# Shaping an antibody interface against a Sphingomonas head decoration protein

An arginine on a loop was the most distinctive residue of this site on the Sphingomonas head decoration protein. In the starting model, both chains of an antibody Fv gathered around it. The structures and effects described here all came from computational prediction, not measurement, and real binding may differ.

Target sequence: MALTPTPYGNNPFQPGVAQDVFIPDQLIADPRLILTHGQRTITGGAYYKRGTVLGRITASNKLTIATAAANDGSQTPVEILADDVDATAGDVNGGTYGGGEFNANAVILGAGITLAAARDALAANRIFLRTPVSAADPT

Starting antibody: VH: QVQLQQSGAELVKPGASVKLSCKASGYTLTDSIINWVRQRPEQGLEWIGWILLTEGITQYNEKFKGKATLTTDTSSSTAYMQLSRLTSEDSAVYFCARDSFDKTLAYWGQGTLVTVSA VL: DIVMTQSPATLSVTPGDRVSLSCRASQSIENELHWYQQKSHESPRLLIKYAGESMSGIPSRFSGSGSGSDFTLSINSVEPEDVGVYYCQNANGKSWTFGAGTKLELK

In silico complex, binder last:
Amino acid sequence: MALTPTPYGNNPFQPGVAQDVFIPDQLIADPRLILTHGQRTITGGAYYKRGTVLGRITASNKLTIATAAANDGSQTPVEILADDVDATAGDVNGGTYGGGEFNANAVILGAGITLAAARDALAANRIFLRTPVSAADPT
Amino acid sequence: QVQLQQSGAELVKPGASVKLSCKASGYTLTDSIINWVRQRPEQGLEWIGWILLTEGITQYNEKFKGKATLTTDTSSSTAYMQLSRLTSEDSAVYFCARDSFDKTLAYWGQGTLVTVSA
Amino acid sequence: DIVMTQSPATLSVTPGDRVSLSCRASQSIENELHWYQQKSHESPRLLIKYAGESMSGIPSRFSGSGSGSDFTLSINSVEPEDVGVYYCQNANGKSWTFGAGTKLELK
């Protein structure tokens, strides 16, 4: 994959990045092992960036950013948002990742959700957060 | 070709434990998820749980927590399931099946018959 | 747990018949429904994934449809080799469940 990340995006080919340095999309750790869903309803009244960790509202089956204070089911991480969505004016359809390996440093966690809690909850859905292995630590 | 080779049949007494194995071979993927499925005589399929071979991360069907314990030996690509405190209700064929992160069970072992008899 | 209800429990057929096997989930599972075939003394075989995606090597007479909570496996011209039990499986969420199966047998 060629370089071209953005400061806020995980799209390595987005034109108009102010930096001279291309930063690869860091969200996906292994592109061969990705399960995607294209028909999720995203709610919550906000703009959500790619990589946002989502929870499911039990009553409506809609997804929103997972937060620890929620008590409607969405407090439990279930999927990762695949592309930026603008839900500020109402619910929108969006794509999500429902399985695979993803960079733990590139996900976006809602209020009160720790990385450890997200890792545990997402693993139940075959979504595994990985820390990238440096060249100096081959084990 | 992906192959899952399961250990041989077991005949055990009530109250005992048994450890079944499922050895994966014929593939080079970095991670594999092994699912375990029970089929009691003349009954359908029951999902027991899964284990990630490389790290030992597990998920269990609540019905089988305390009954089944999943482990792995990453150096040999082998998943294990220990069944404890066996009763006649545990007599069944136990299958392992490979999940390639897509939540499908495309590759199945041959099954291991466990018979619990006084 | 999501309960998967398959009907009929047994389906007696003549070769060449067009048949439909029903699977109903107790709540929406979107398209996360898989179909398996199990012949006598064999391990299950995955036929259809995600409600309608046929696996490689599966005869074209098998097809799947449905979404949400109602799903159908269709065999458009049954052959004698299709005898066996067909299971649907819910793969939505972290706890997976199978239906009780539909036994397909020859008259």
């Amino acid at each position: 994959m060629a370089l071209t990340p953005t400061p806020y995006g995980n799209n390595p080919f987005q034109p108009g990045v102010a930096q001279d340095v291309f930063i690869p999309d860091q969200l996906i750790a292994d592109p061969r092992l990705i399960l995607t869903h294209g028909q999720r309803t995203i709610t919550g009244g906000a703009y959500y960036k790619r990589g946002t960790v989502l929870g499911r509202i039990t009553a409506s089956n809609k997804l929103t950013i997972a937060t620890a204070a929620a008590n409607d089911g969405s407090q439990t991480p279930v999927e990762i948002l695949a592309d930026d969505v603008d839900a500020t004016a109402g619910d929108v359809n969006g794509g999500t990742y429902g399985g695979g390996e993803f960079n733990a440093n590139a996900v976006i966690l809602g209020a009160g959700i720790t990385l450890a809690a997200a890792r545990d909850a997402l693993a139940a859905n075959r979504i595994f957060l990985r820390t990238p292995v440096s060249a100096a630590d081959p084990t | 070709q992906v192959q899952l080779q399961q250990s041989g049949a077991e005949l055990v007494k009530p109250g005992a434990s048994v450890k079944l194995s499922c050895k994966a071979s014929g593939y080079t993927l970095t991670d594999s998820i092994i699912n375990w499925v029970r089929q009691r005589p003349e009954q359908g399929l029951e999902w027991i749980g899964w284990i990630l071979l490389t790290e030992g991360i597990t998920q269990y069907n609540e019905k089988f927590k305390g009954k089944a314990t999943l482990t792995t030996d990453t150096s040999s690509s082998t998943a294990y399931m220990q069944l404890s405190r066996l009763t006649s209700e545990d007599s069944a064929v136990y299958f392992c099946a490979r999940d390639s992160f897509d939540k499908t069970l495309a590759y199945w072992g041959q099954g291991t018959l466990v018979t619990v008899s006084a | 747990d999501i309960v998967m209800t398959q009907s009929p429990a047994t389906l007696s057929v003549t070769p060449g018949d067009r048949v439909s096997l029903s699977c109903r989930a107790s709540q929406s599972i979107e398209n996360e429904l898989h179909w398996y075939q199990q012949k006598s003394h064999e391990s299950p075989r995955l036929l259809i994934k995600y409600a309608g995606e046929s696996m490689s090597g599966i005869p074209s007479r098998f097809s799947g449809s449905g979404s949400g909570s109602d799903f159908t496996l269709s065999i458009n011209s049954v052959e004698p080799e299709d005898v066996g039990v067909y299971y649907c499986q819910n793969a939505n969420g972290k706890s997976w469940t199978f239906g009780a199966g539909t036994k397909l047998e020859l008259k």

H: and L: mark the antibody's heavy and light chains, each numbered sequentially, and residues without a prefix belong to the target. The heavy chain covered that arginine, R126, along with L33, L35, F128 and R130. The light chain reached a polar patch around H37, R40, R56 and N61. Each design was built on the best so far, called the baseline, and compared with it.

## 1. H:D99→I + H:D102→E

Our model suggested that H:D99→I + H:D102→E severely hindered recognition of the target. In CDR-H3, H:D99 had formed a salt bridge with R126, while H:D102 only grazed L35. The variant could not be placed reliably and was discarded. Isoleucine cannot pair with arginine's charge, a plausible cause, although the substitutions were not tested separately.

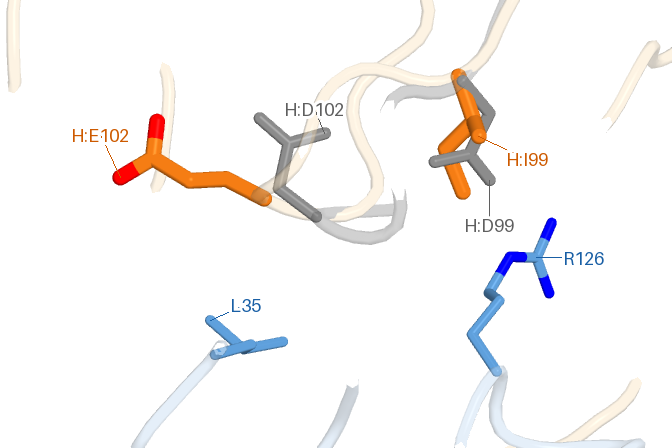
H:D99→I + H:D102→E overlaid on the baseline pose near L35 and R126, with old side chains gray, new ones orange and target residues blue. Dashes in these pictures mark polar contacts in a single prediction; the text counts only contacts that most of the models share.

## 2. H:L52→Y

For the H:L52→Y variant, predicted affinity stayed about level with the baseline. This CDR-H2 position kept its contact with F128, and tyrosine added packing and a hydrogen bond with E101. Losses elsewhere, including the hydrogen bond from H:N35 to R126, may have offset the gain. Leucine stayed.

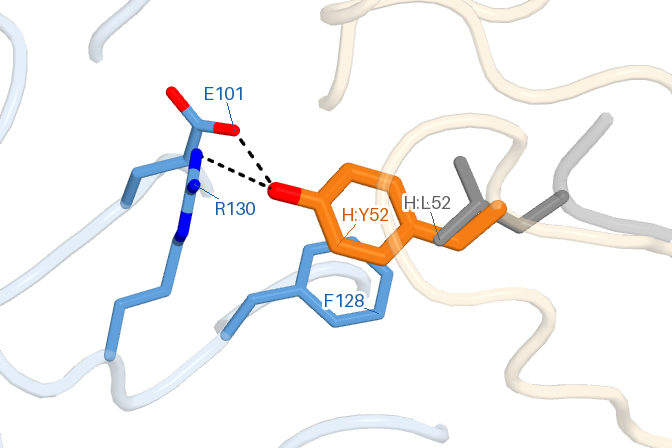
H:L52→Y beside E101, F128 and R130.

## 3. H:D99→R + L:G93→M

The H:D99→R + L:G93→M variant was predicted to be a far weaker binder than the baseline. It put a positive charge where aspartate had paired with R126, and a long side chain where a CDR-L3 glycine had brushed N125. Repulsion from R126 was a reasonable suspect, but no trustworthy pose emerged to confirm it. Neither substitution was kept.

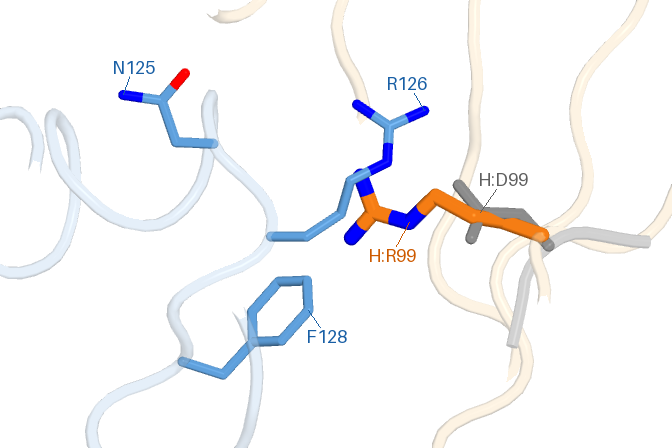
H:D99→R superimposed on the baseline pose, with N125, R126 and F128.

## 4. H:N35→L + H:W50→Y

With H:N35→L + H:W50→Y installed, the antibody was expected to be a greatly inferior binder. H:N35 in CDR-H1 had hydrogen-bonded to R126, and H:W50 in CDR-H2 had lain against A123, A124, R126 and F128. Leucine's side chain cannot form hydrogen bonds and tyrosine offers a smaller ring, so either might have disturbed the arginine's surroundings. The binding geometry was left uncertain, and the pair was dropped.

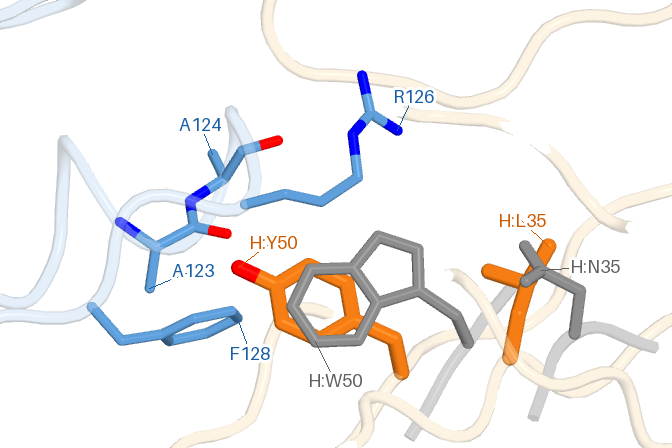
H:N35→L + H:W50→Y with A123, A124, R126 and F128.

## 5. H:T30→E + H:I33→V

When H:T30→E + H:I33→V was introduced into CDR-H1, modelled binding was left essentially unchanged. Neither residue at H:30 made lasting contact with the target. Valine, one carbon smaller than isoleucine, still touched R126 but no longer reached F128, while H:K103 gained hydrogen bonds to the backbones of G98 and N125. The baseline stood.

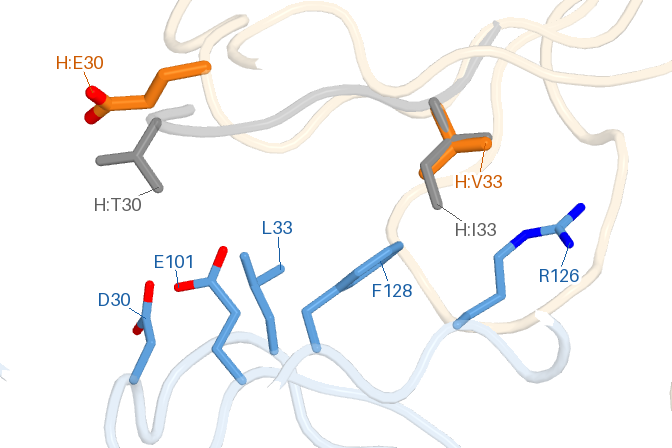
H:T30→E + H:I33→V near L33, E101, R126 and F128.

## 6. H:E55→D + L:K94→L

After H:E55→D + L:K94→L, the antibody was predicted to bind much as before. The shorter acid in CDR-H2 preserved the salt bridge to R130, and leucine in CDR-L3 touched N125 as well as A124. Meanwhile L:E30 lost its salt bridge to R56, so gains and losses may have balanced. The pair was not carried forward.

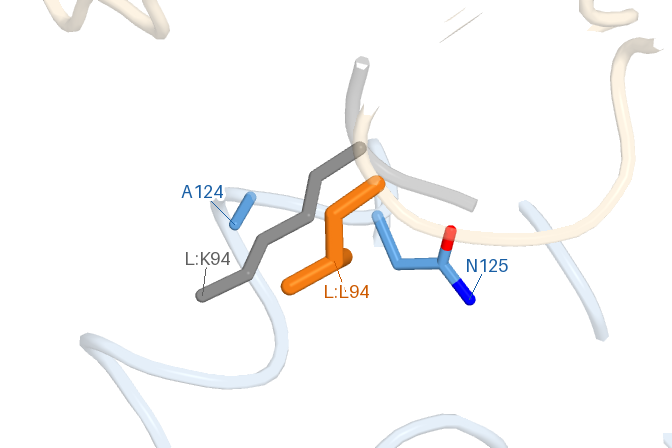
L:K94→L beside A124 and N125.

## 7. H:T54→E + H:E55→D

Our model suggested that H:T54→E + H:E55→D had little effect on recognition. Aspartate again paired with R130. Its CDR-H2 neighbour H:T54 had made no stable contact, and glutamate there brought a negative charge close to E101 without finding a partner. Any repulsion appeared tolerable, but the baseline was retained.

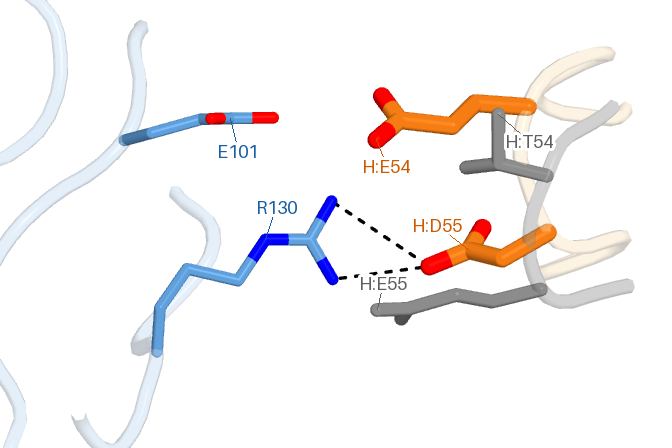
H:T54→E + H:E55→D with E101 and R130.

## 8. H:I57→L + L:K94→G

For the H:I57→L + L:K94→G variant, computed affinity stayed roughly level. Leucine rested against F128 from CDR-H2, as its isomer had. Glycine gave up lysine's packing against A124 but made a backbone hydrogen bond to N125, suggesting that the lysine side chain was dispensable. Neither substitution was adopted.

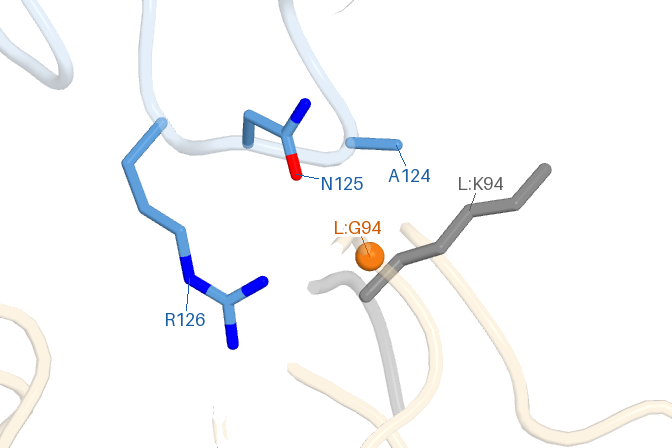
L:K94→G near A124, N125 and R126.

## 9. L:E32→D

The L:E32→D variant, set against the baseline, was a stronger predicted binder. In CDR-L1, glutamate had paired with R40 and touched H37, but also lay near the negative E79. Aspartate, one methylene shorter, kept the salt bridge while withdrawing from H37 and E79, which probably eased repulsion. Hydrogen bonds also appeared from L:S28 to N61 and from H:K103 to the backbones of G98 and N125. This design became the baseline.

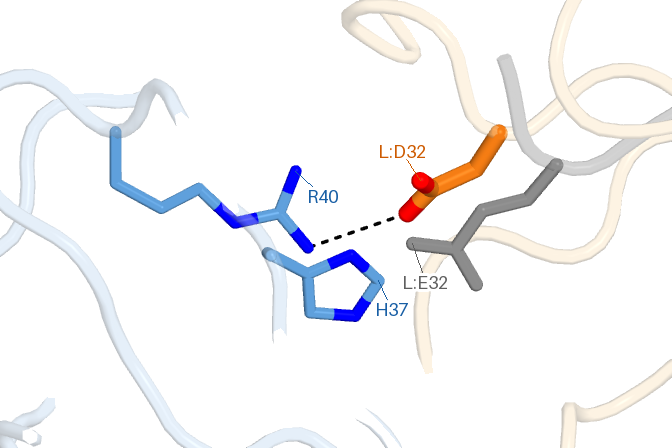
L:E32→D beside H37 and R40.

## 10. H:K103→E + L:E30→Y

With H:K103→E + L:E30→Y installed, the antibody was expected to be a superior binder. In CDR-H3, glutamate kept lysine's contact with L35, lost those with G98, N125 and R126, and hydrogen-bonded to H37. In CDR-L1, tyrosine surrendered salt bridges to R40 and R56, but spread across Q39, R40, T41 and N61 and hydrogen-bonded to the N61 backbone. L:N92 also gained a hydrogen bond to N61.

Salt bridges must compete with water, so a broad ring with a polar tip may have suited this patch better. Its contribution could not be separated from that of H:E103, and both were carried forward.

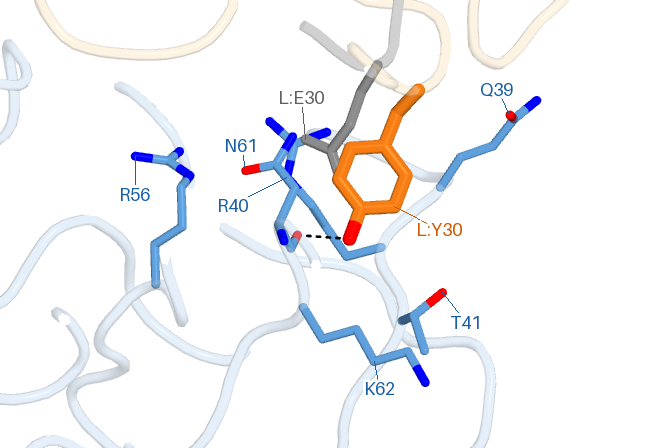
L:E30→Y among Q39, R40, T41, R56 and N61.

## 11. L:A91→T + L:K94→L

When L:A91→T + L:K94→L was introduced into CDR-L3, predicted binding improved. Position L:91 made no persistent target contact before or after, while leucine extended the packing at A124 to N125. Some heavy-chain contacts disappeared, including the H:E103 hydrogen bond to H37. The same leucine had brought no net gain in design 6, so the threonine or the changed background may have mattered; the contacts did not settle which. Both substitutions entered the baseline.

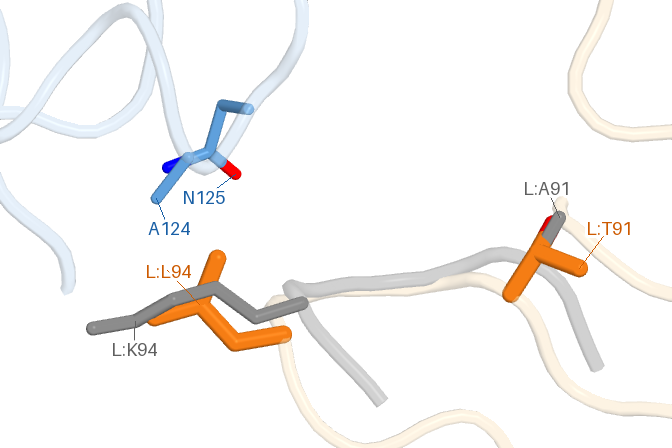
L:A91→T + L:K94→L with A124 and N125.

## 12. H:F101→V + L:Y50→T

After H:F101→V + L:Y50→T, the antibody was expected to bind about as before. Valine in CDR-H3 kept contact with L33 and exchanged F128 for G99 and G100, while H:I33 picked up F128, perhaps compensating. Threonine in CDR-L2 lost tyrosine's packing against L35 and H37. Removing these rings seemed tolerable, but the baseline kept them.

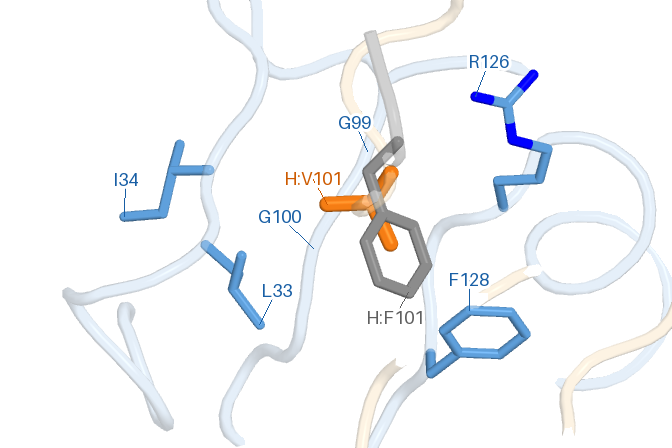
H:F101→V near L33, G99, G100 and F128.

## 13. L:N31→H

Our model suggested that L:N31→H did not appreciably affect recognition. Asparagine in CDR-L1 had rested against Q39, whereas histidine only skimmed it. That contact probably contributed little, and asparagine remained.

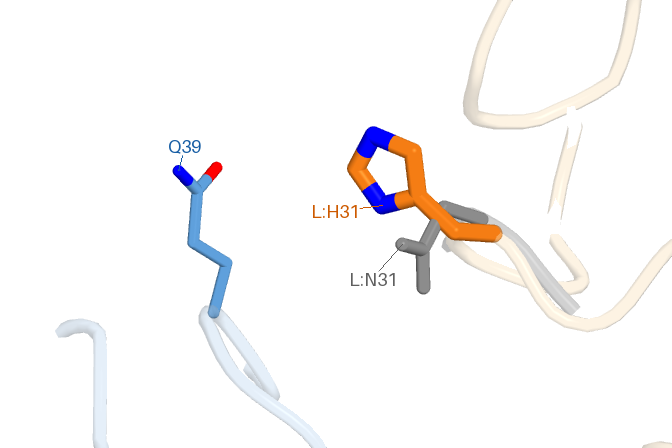
L:N31→H beside Q39.

## 14. H:D99→Y + H:D102→Y

For the H:D99→Y + H:D102→Y variant, predicted affinity fell sharply. H:D99 had still been paired with R126, and H:D102 had made only glancing contact with L35 and R126. Bulky neutral rings may have both crowded CDR-H3 and left the arginine without a countercharge. No dependable complex was obtained, and the design was set aside.

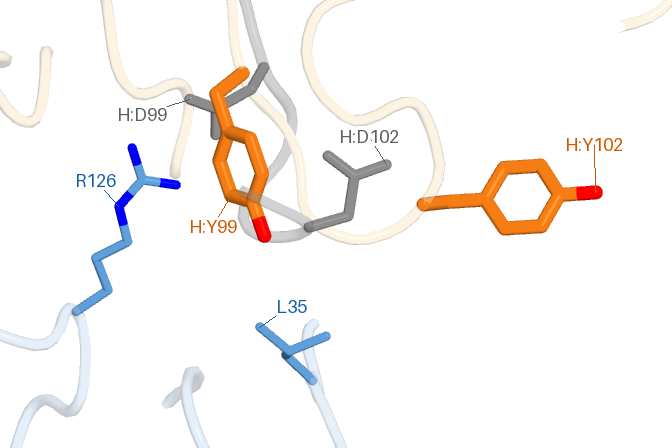
H:D99→Y + H:D102→Y overlaid on the baseline pose near L35 and R126.

## 15. L:N92→L

The L:N92→L variant was modelled as a binder roughly equivalent to the baseline. This CDR-L3 position traded a hydrogen bond to N61 for packing against R56 and N61. The polar and nonpolar contacts appeared similar in value, and asparagine was kept.

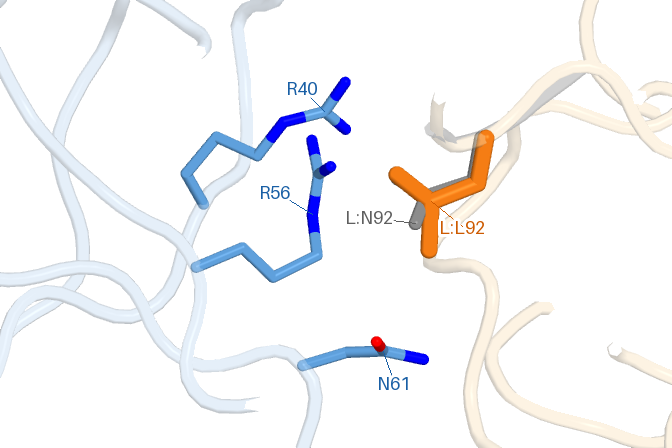
L:N92→L with R40, R56 and N61.

## 16. H:L52→Y

With H:L52→Y installed in the updated baseline, the antibody was expected to be a comparable binder. As in design 2, tyrosine preserved packing against F128 and added a hydrogen bond to E101. That bond may merely have repaid the cost of taking water away from its partners. Leucine again stayed.

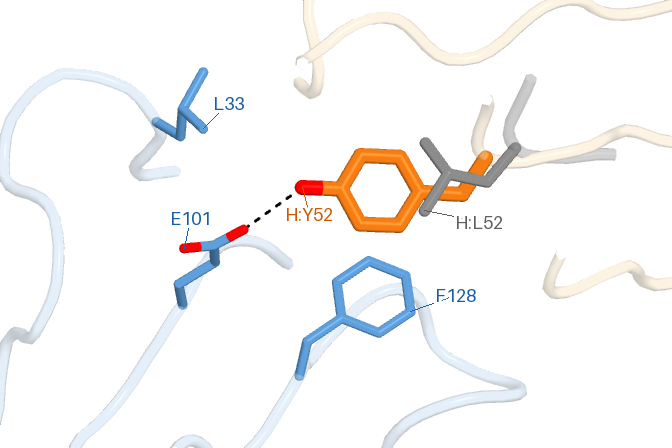
H:L52→Y near L33, E101 and F128.

## 17. H:E55→F + L:N31→G

After H:E55→F + L:N31→G, the antibody was predicted to bind much like the baseline. Phenylalanine replaced the R130 salt bridge with a faint contact, and glycine let go of Q39. Elsewhere, H:F101 regained G100 and L:L94 lost N125. Neither original side chain seemed essential, but the pair was not adopted.

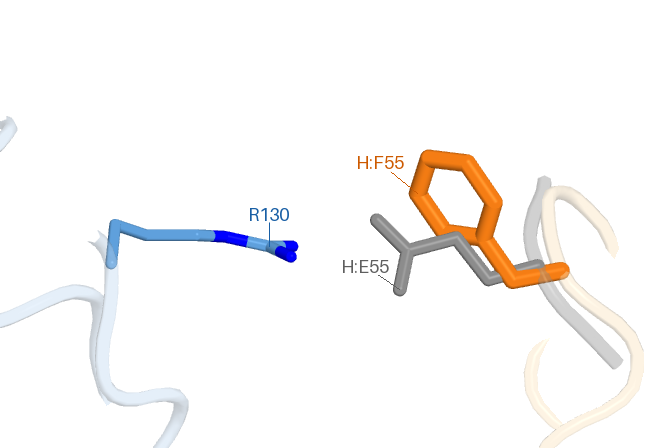
H:E55→F beside R130.

## The resulting antibody

Design 11 was the best overall, carrying H:K103→E + L:E30→Y + L:E32→D + L:A91→T + L:K94→L. Its predicted binding was far better than that of the starting antibody, and its interface was modelled with confidence.

Final antibody: VH: QVQLQQSGAELVKPGASVKLSCKASGYTLTDSIINWVRQRPEQGLEWIGWILLTEGITQYNEKFKGKATLTTDTSSSTAYMQLSRLTSEDSAVYFCARDSFDETLAYWGQGTLVTVSA VL: DIVMTQSPATLSVTPGDRVSLSCRASQSIYNDLHWYQQKSHESPRLLIKYAGESMSGIPSRFSGSGSGSDFTLSINSVEPEDVGVYYCQNTNGLSWTFGAGTKLELK

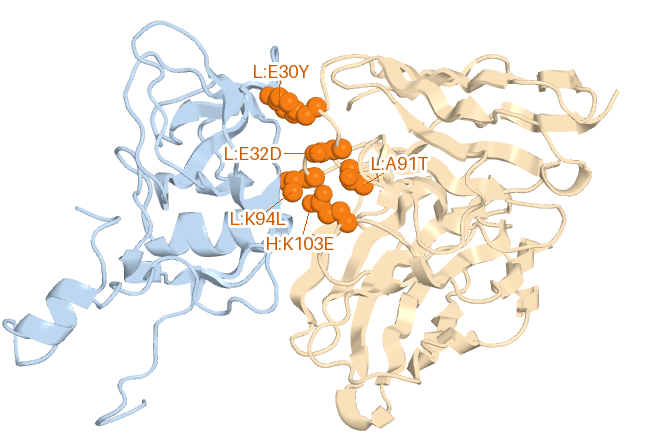
The whole final complex, with the target pale blue, the antibody pale orange and side chains that differ from the start as orange spheres.

## What this target wants from a binder

The predictions favored an aspartate at H:99 to pair with R126, with H:I33, H:W50 and L:W96 packed around the arginine. Nonpolar side chains at H:52, H:57 and H:101 covered F128 and L33, and tolerated some variation in shape.

On the light chain, they favored a short acid at L:32 that reached R40 while staying clear of E79, the only gain traced to a single substitution. Tyrosine at L:30, lying across Q39 to T41 and N61, was favored together with glutamate at H:103 beside L35. Leucine at L:94, against A124 and N125, was favored together with threonine at L:91. A hydrogen bond to E101 offered no net predicted gain, and the R130 salt bridge appeared optional.

The changes to avoid were those that stripped R126 of its partners. Every design with a hydrophobic, positive or aromatic residue at H:99 fared far worse in the predictions, although each carried another substitution, and so did the joint replacement of H:N35 and H:W50. The models favored preserving those residues and refining side-chain length and packing farther out.